# A nanobody against the S1 domain of polyribonucleotide nucleotidyltransferase

The starting design is a 126-residue nanobody (VHH) that rests all three of its CDR loops on the S1 motif domain of polyribonucleotide nucleotidyltransferase from Wigglesworthia glossinidia brevipalpis. Every structure and binding effect here is a computed prediction, and nothing has been measured.

Target sequence: NKIYVAKITRISEFGIFACLINNKEGLIHVSKIPYKKFSDINNNFKIGQIISVKVIEIDRYGRIRLSFT

Starting design: QVQLVESGGGLVQAGGSLRLSCAASGRTLSDYVVGWYRQAPGKQRELVAAINSVGRTAYGDFVKGRFTISRGNAKNTVYLQMNSLSVEDTAVYYCAAVEDYGEDIRRLLKRGELYWGQGTQVTVSS

This is the structural model for those sequences.
Amino acid sequence: NKIYVAKITRISEFGIFACLINNKEGLIHVSKIPYKKFSDINNNFKIGQIISVKVIEIDRYGRIRLSFT
Amino acid sequence: QVQLVESGGGLVQAGGSLRLSCAASGRTLSDYVVGWYRQAPGKQRELVAAINSVGRTAYGDFVKGRFTISRGNAKNTVYLQMNSLSVEDTAVYYCAAVEDYGEDIRRLLKRGELYWGQGTQVTVSS
């Protein structure tokens, strides 16, 4: 629920992967992204871009689910 | 923990159709890989079909176009439409799920620790 700063590391059909300052990577799943088309995601986000995120959940494997603020 | 409940099994004549449903209890499956497995008596459990969180699918070789996996309009339901059933399709069918973090479907299902439903019996009579 806290707001974190993250750096986009990968953009894929699954969504946006971003790395938090503690070197942990999280995923903003495509279902949580306001754009409906992958081309719109690629046009609006770039690898290396700094974004503000919220941590929604950490799954049983320690993988981090993120959302935009 | 996600809990999975299968429904739609039963007795059907050869050549017939059934639609199986898998629902998550109180949770969405929108960011899970969901698969259907089956196990006949004395056989190993085998993958029937799977769908990942972005809608890509995988099928067992024996399906040969007869079955279709899909997601329902509700985020918490996945279906298996089974057509052209034969006696060899008689088995307990299990729904399974694992969190999708952008891996290949088959690799994730093979390596992952899956959540399992209790199974639904499908019996195809000649």

Numbering is sequential along each chain and follows no antibody scheme. In CDR1, D31 lies against target H29 and forms a salt bridge with target R65. In CDR2, S53 hydrogen-bonds to the same histidine, V54 covers target E13 and F14, and R56 pairs with E13.

CDR3 supplies the rest. E99, E113 and Y115 gather around target R60, D100 meets target F14 and R65, and Y101 lies across target F17, G26, L27 and R63. Each candidate is made from the best design so far, the incumbent, and compared with it.

## CDR2 and the edge of CDR3

The first candidate is V54→A + R56→G + E103→D + R107→Y. V54 and R56 hold the target's E13 and F14 loop, while E103 only grazes target F14 and R107 has no lasting partner. The candidate is inferior by the score, and its placement on the target is uncertain. Trimming both CDR2 side chains probably costs packing and a salt bridge, though no single mutation can be blamed.

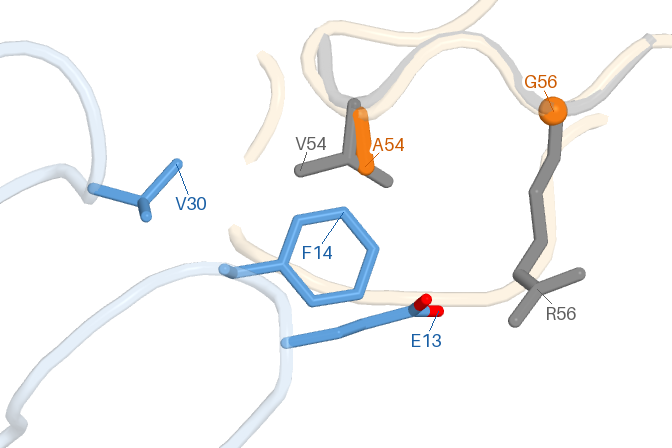
V54→A + R56→G overlaid on the earlier pose near target E13, F14 and V30, with old side chains gray, new ones orange and target residues blue. Dashes in these pictures mark polar contacts in a single prediction; the discussion ignores those that don't recur across predictions.

R111→K changes a CDR3 arginine that makes no consistent contact with the target. By the score, this candidate is inferior to the starting design. No reliable pose emerges, and since the charge is kept, the contacts offer no explanation.

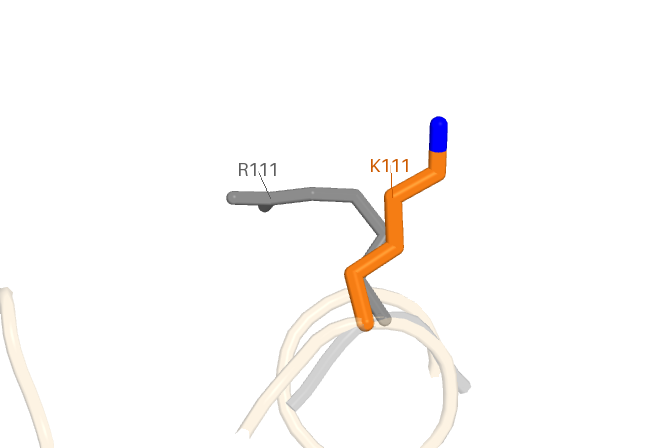
R111→K overlaid on the earlier pose, with no target residue near enough to draw.

## The target's charged strands and H29

E99→K reverses a charge in CDR3. The glutamate lies against target D59 and R60, forms a salt bridge with R60 and makes a backbone hydrogen bond to target R63. The lysine version is superior by the score and becomes the incumbent.

K99 pairs with target E57 and lies against target R65 despite their like charges. Binder Y101 shifts too, leaving target F17, L27 and the E25 backbone to hydrogen-bond with E57 and rest on D59 and I64. The gain may therefore come from a rearrangement of CDR3 as much as from the new salt bridge.

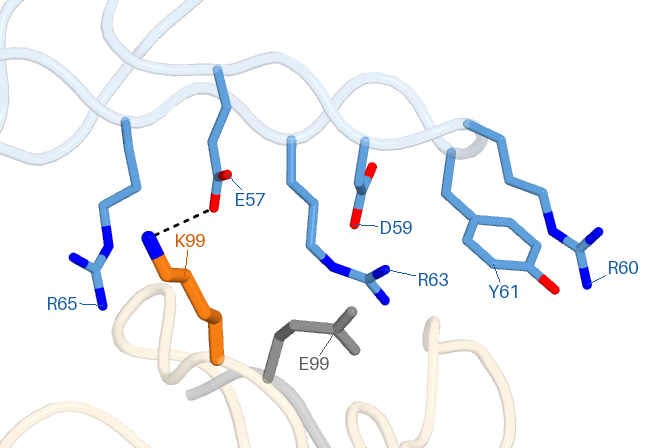
E99→K among target E57, D59, R60, Y61, R63 and R65.

Next comes D31→I in CDR1. The aspartate touches target H29 and holds target R65 through both a salt bridge and a backbone hydrogen bond. The result is far inferior by the score, with no dependable pose. Isoleucine cannot pair with arginine, which suggests that this incumbent relies on the charged link from CDR1.

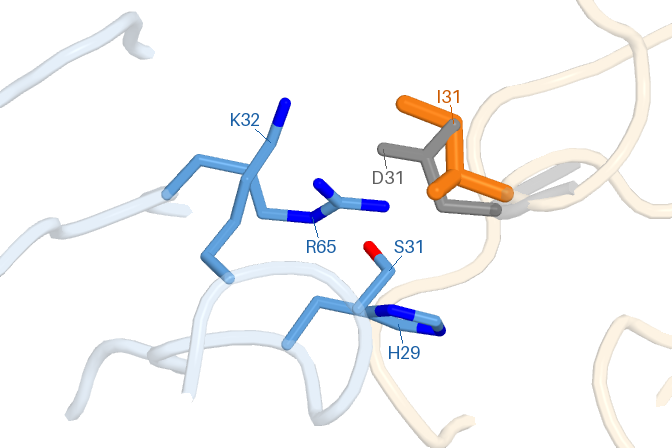
D31→I overlaid on the earlier pose, beside target H29, S31, K32 and R65.

Y101→E replaces the tyrosine that hydrogen-bonds to target E57 and spreads over target D59, R63, I64 and R65. The score marks it as far inferior. Its contacts cannot be assigned with confidence, but glutamate lacks the broad ring and would bring a negative charge close to two target acids. Either effect could account for the drop.

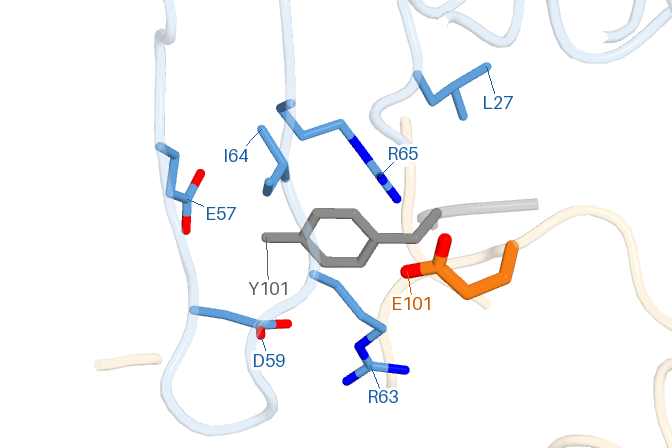
Y101→E with target L27, E57, D59, R63, I64 and R65.

## Small side chains and the loops at target F14 and Y61

S53→Q + R56→Y + G102→M + G112→V alters two loops together. S53 bonds to target H29 and R56 to target E13. G102 skims target F14, F17 and L27, and G112 skims target Y61 and R63. This combination is far inferior by the score and finds no settled position. Lost polar contacts and crowding where the glycines were are both plausible causes, and they cannot be separated here.

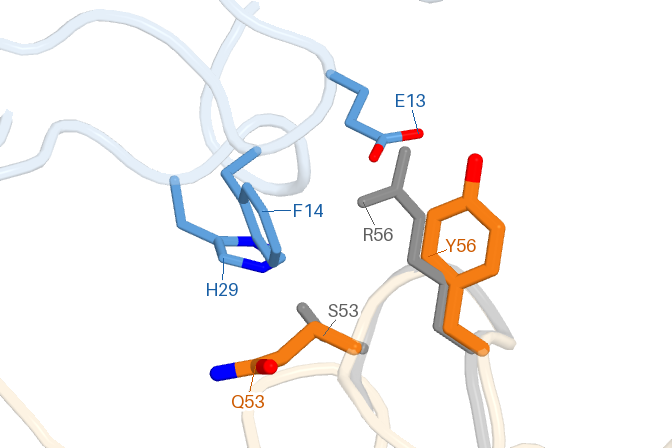
S53→Q + R56→Y overlaid on the earlier pose, near target E13, F14 and H29.

G112→L changes only the glycine that brushes target Y61 and R63. Leucine proves inferior by the score, and the modelled complex is too uncertain to read. Glycine allows backbone shapes that other residues resist, so CDR3 may need its flexibility here, or there may simply be no room for a large side chain.

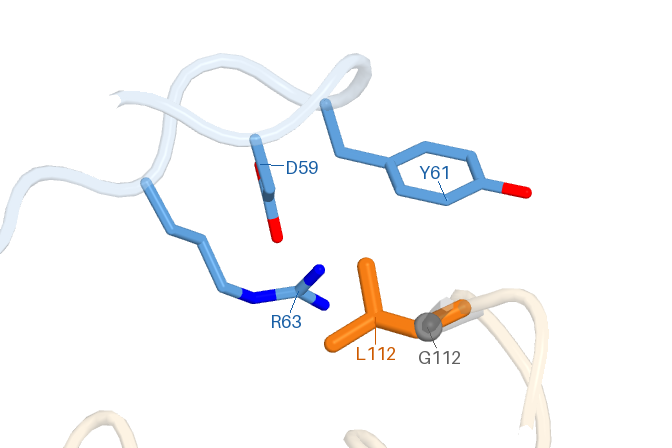
G112→L overlaid on the earlier pose, next to target D59, Y61 and R63.

D100→V acts on a residue that leans on target F14 and makes a backbone hydrogen bond to target R65. By the score it is far inferior, and no trustworthy pose results. Although valine might seem a good partner for phenylalanine, its branching could distort the loop, and it removes an acid near a target arginine.

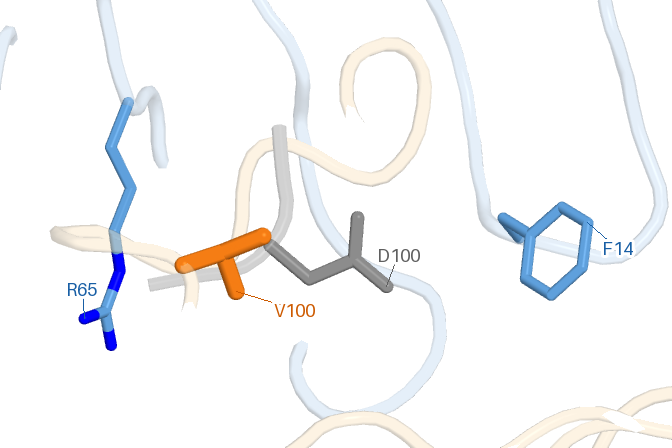
D100→V with target F14 and R65.

S53→L exchanges the CDR2 serine that hydrogen-bonds to target H29. The candidate comes out far inferior by the score, with its placement unresolved. Leucine is bulkier and has no hydroxyl, so a likely reading is that the histidine is best met by a small polar partner.

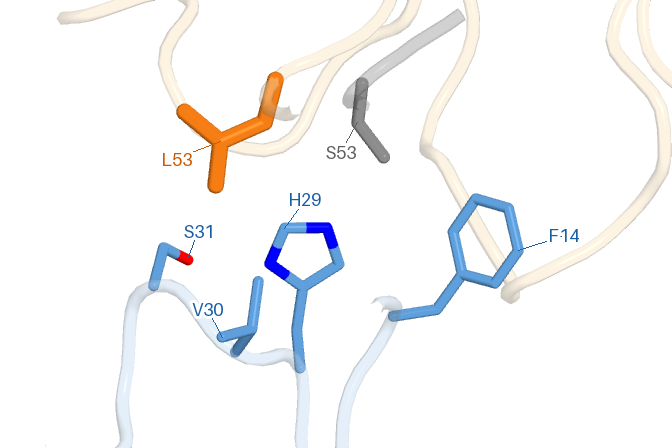
S53→L near target F14, H29, V30 and S31.

The next candidate is V54→A + E103→D + R111→A + E113→D. V54 still covers target E13 and F14. In this incumbent, E103 forms a salt bridge with target R63, and R111 rests on target Y61 with a backbone hydrogen bond to R63. E113 lies against target D59 and R60 and bonds to the R60 backbone. The set is far inferior by the score and gives no clear pose. Every side chain gets shorter, so several contacts may fall out of reach at once.

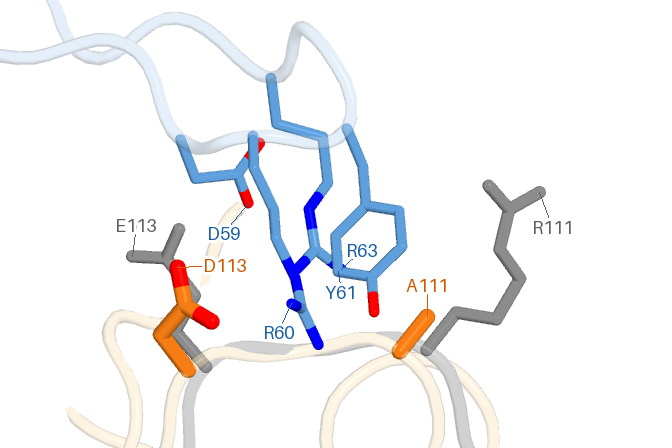
R111→A + E113→D beside target D59, R60, Y61 and R63.

## CDR1 beside target H29 and S31

D31→T returns to the aspartate that touches target H29 and pairs with target R65. Threonine is far inferior by the score, and where it would sit is uncertain. It keeps some polarity yet fares much like isoleucine, which points to the negative charge as the feature this incumbent needs.

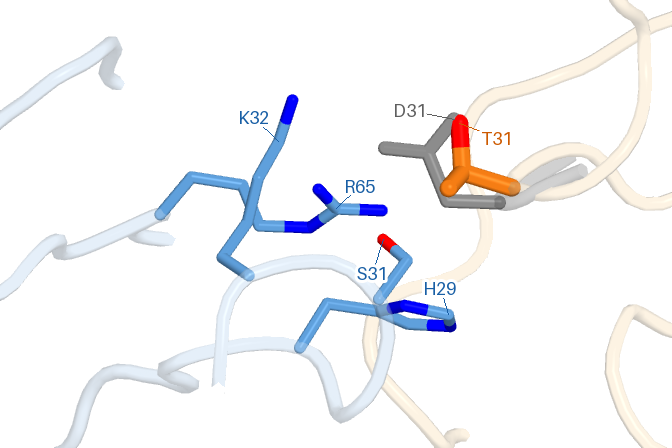
D31→T overlaid on the earlier pose, with target H29, S31, K32 and R65.

D31→K + S53→G + R111→E + E113→Q reaches into all three CDRs. D31 and S53 share target H29, D31 also holds target R65, and R111 and E113 engage the target stretch from D59 to R63. The score rates the combination far inferior, and no convincing complex forms in the model. A lysine facing target R65 could be repelled, but the lost serine hydroxyl and the altered CDR3 charges may matter as well.

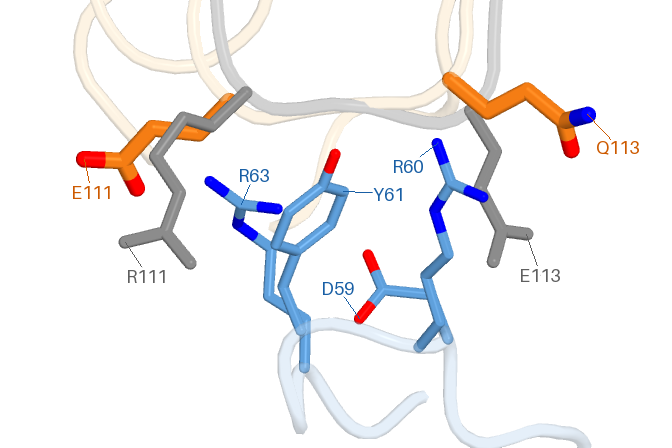
R111→E + E113→Q overlaid on the earlier pose, near target D59, R60, Y61 and R63.

S30→D adds an acid to CDR1, where the serine makes only glancing contact with target H29 and S31. This candidate is superior by the score, so the incumbent now carries E99→K + S30→D. The aspartate touches the same residues just as lightly, and direct contacts do not explain the gain. Longer-range attraction to target K32 is one possibility.

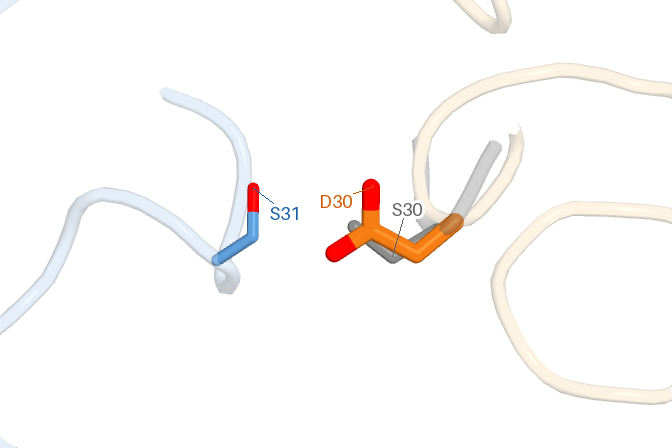
S30→D beside target S31.

## Packing around the target's aromatic residues

V54→A, previously tried only alongside other mutations, now stands alone at the valine covering target E13 and F14. It is far inferior by the score and yields no reliable pose. Alanine lacks just two methyl groups, so this small nonpolar contact appears to be an important support for CDR2.

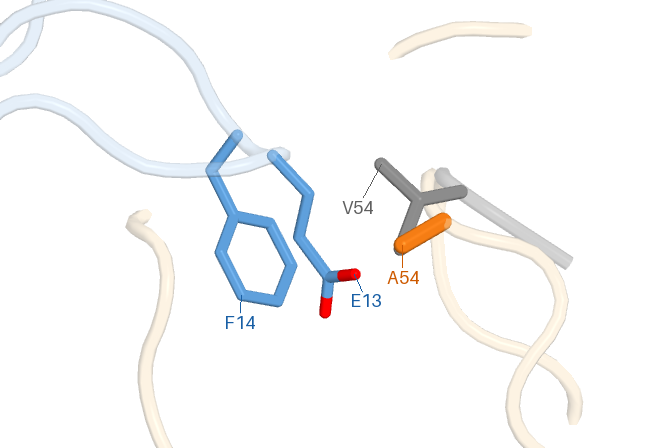
V54→A with target E13 and F14.

E113→W replaces a glutamate that now lies along target D59, R60 and Y61 and hydrogen-bonds to the R60 backbone. Judged by the score, tryptophan is far inferior, and its contacts remain undetermined. An indole can stack on arginine or tyrosine, but here it may be too large, and it cannot accept a hydrogen bond as a carboxylate does.

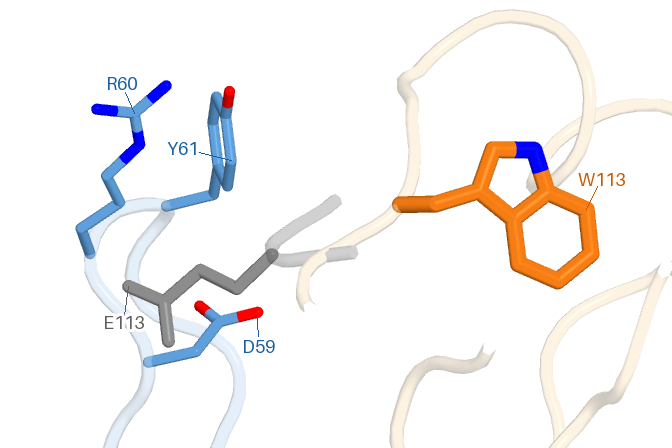
E113→W overlaid on the earlier pose, against target D59, R60 and Y61.

G102→D gives a side chain to the glycine that lightly meets target F14, F17 and L27. The outcome is far inferior by the score, without a well-defined pose. Pressing a charge against these nonpolar residues would be costly, and losing the glycine may also strain CDR3.

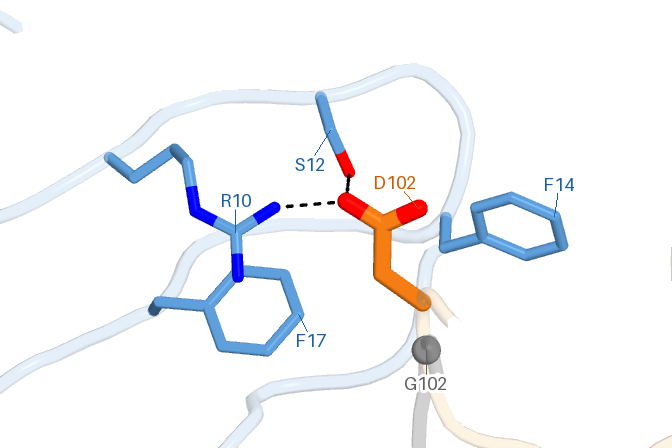
G102→D near target R10, S12, F14 and F17.

V54→I adds one carbon to the valine on target E13 and F14. The two designs are about level by the score, and the incumbent keeps its valine. Isoleucine covers the same target residues. Taken with the alanine result, this suggests that a branched nonpolar side chain is needed and that valine is already large enough.

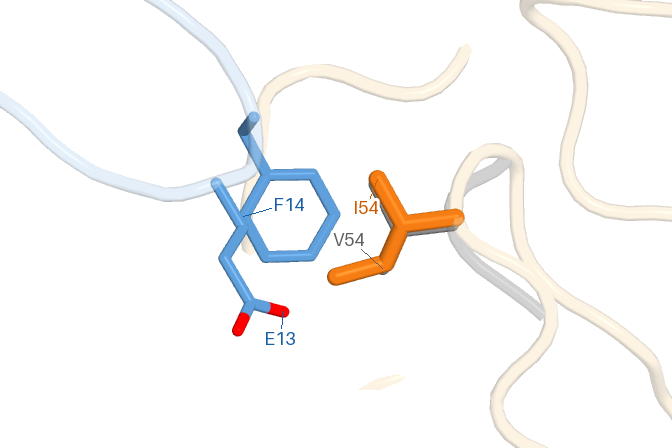
V54→I against target E13 and F14.

## CDR1 and CDR3 at the target's basic residues

D31→I + V98→A + L108→E + R111→K combines one CDR1 mutation with three in CDR3. D31 touches target H29 and pairs with target R65, while V98 has no regular target partner. L108 rests on target R63, and R111 lies on target Y61 with a backbone hydrogen bond to R63. The candidate is superior by the score, and all four mutations pass into the incumbent.

I31 stays against target H29 and R65 without the salt bridge, while binder D30 now settles on target S31 and pairs with target K32. E108 forms a salt bridge with target R63. K111 makes a backbone hydrogen bond to target R60 and lies on target Y61 and R63, close to the latter's like charge. Some contacts go: K99 no longer packs against target R65, D100 loses its backbone bond to it, and E103 keeps its salt bridge to target R63 but not its packing.

D31→I and R111→K each lose ground alone in earlier backgrounds, so context evidently matters. D30 may now supply the charged link that CDR1 needs, and E108 may offset the positive charges around target R63. No candidate isolates these effects, so the credit belongs to the set.

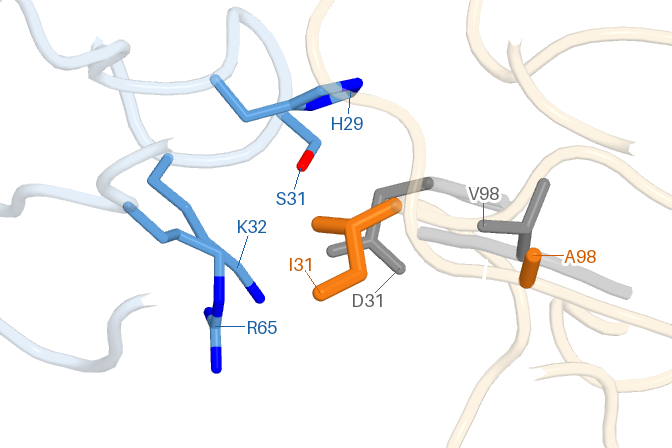
D31→I + V98→A, with target H29, S31, K32 and R65.

## The interface as a whole

The best design overall carries S30→D + D31→I + V98→A + E99→K + L108→E + R111→K. It is far superior to the starting design by the score, and its interface is predicted with confidence.

Final design: QVQLVESGGGLVQAGGSLRLSCAASGRTLDIYVVGWYRQAPGKQRELVAAINSVGRTAYGDFVKGRFTISRGNAKNTVYLQMNSLSVEDTAVYYCAAAKDYGEDIRRELKKGELYWGQGTQVTVSS

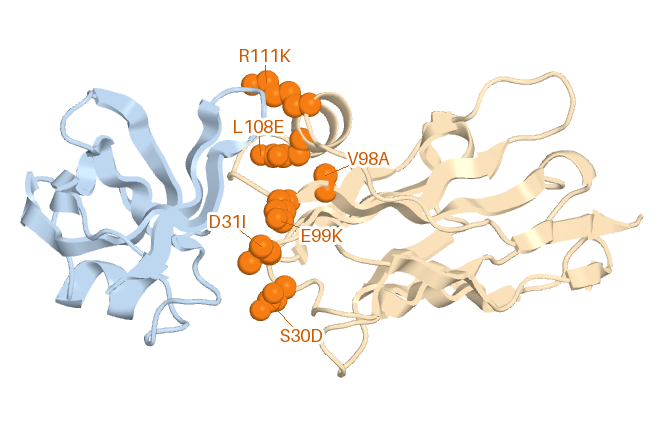
The whole final complex, with the target pale blue, the binder pale orange and side chains that differ from the start as orange spheres.

Along the target's charged strands, the predictions favor a lysine at binder position 99 and a tyrosine at 101, both engaging target E57, with the ring spread over the neighboring residues. Acids at 103 and 108 face target R63, and a long basic side chain at 111 lies on target Y61, though these contributions are not tested separately in the final setting.

In CDR1, the predictions favor an acid within reach of a basic target residue, either D31 with target R65 or D30 with target K32. Isoleucine at 31 succeeds only in the combination that includes D30. CDR2 does best with a small hydrogen-bonding serine at 53 for target H29 and valine or isoleucine at 54 for target E13 and F14, while R56 keeps its salt bridge to E13.

The changes to avoid, for predicted binding, are shrinking position 54, adding bulk at 53, putting an acid at 101 or 102, and replacing D100 or E113 with the hydrophobic residues tried. Glycine remains the favored residue at 102 and 112, where even a light contact seems to leave little freedom for substitution.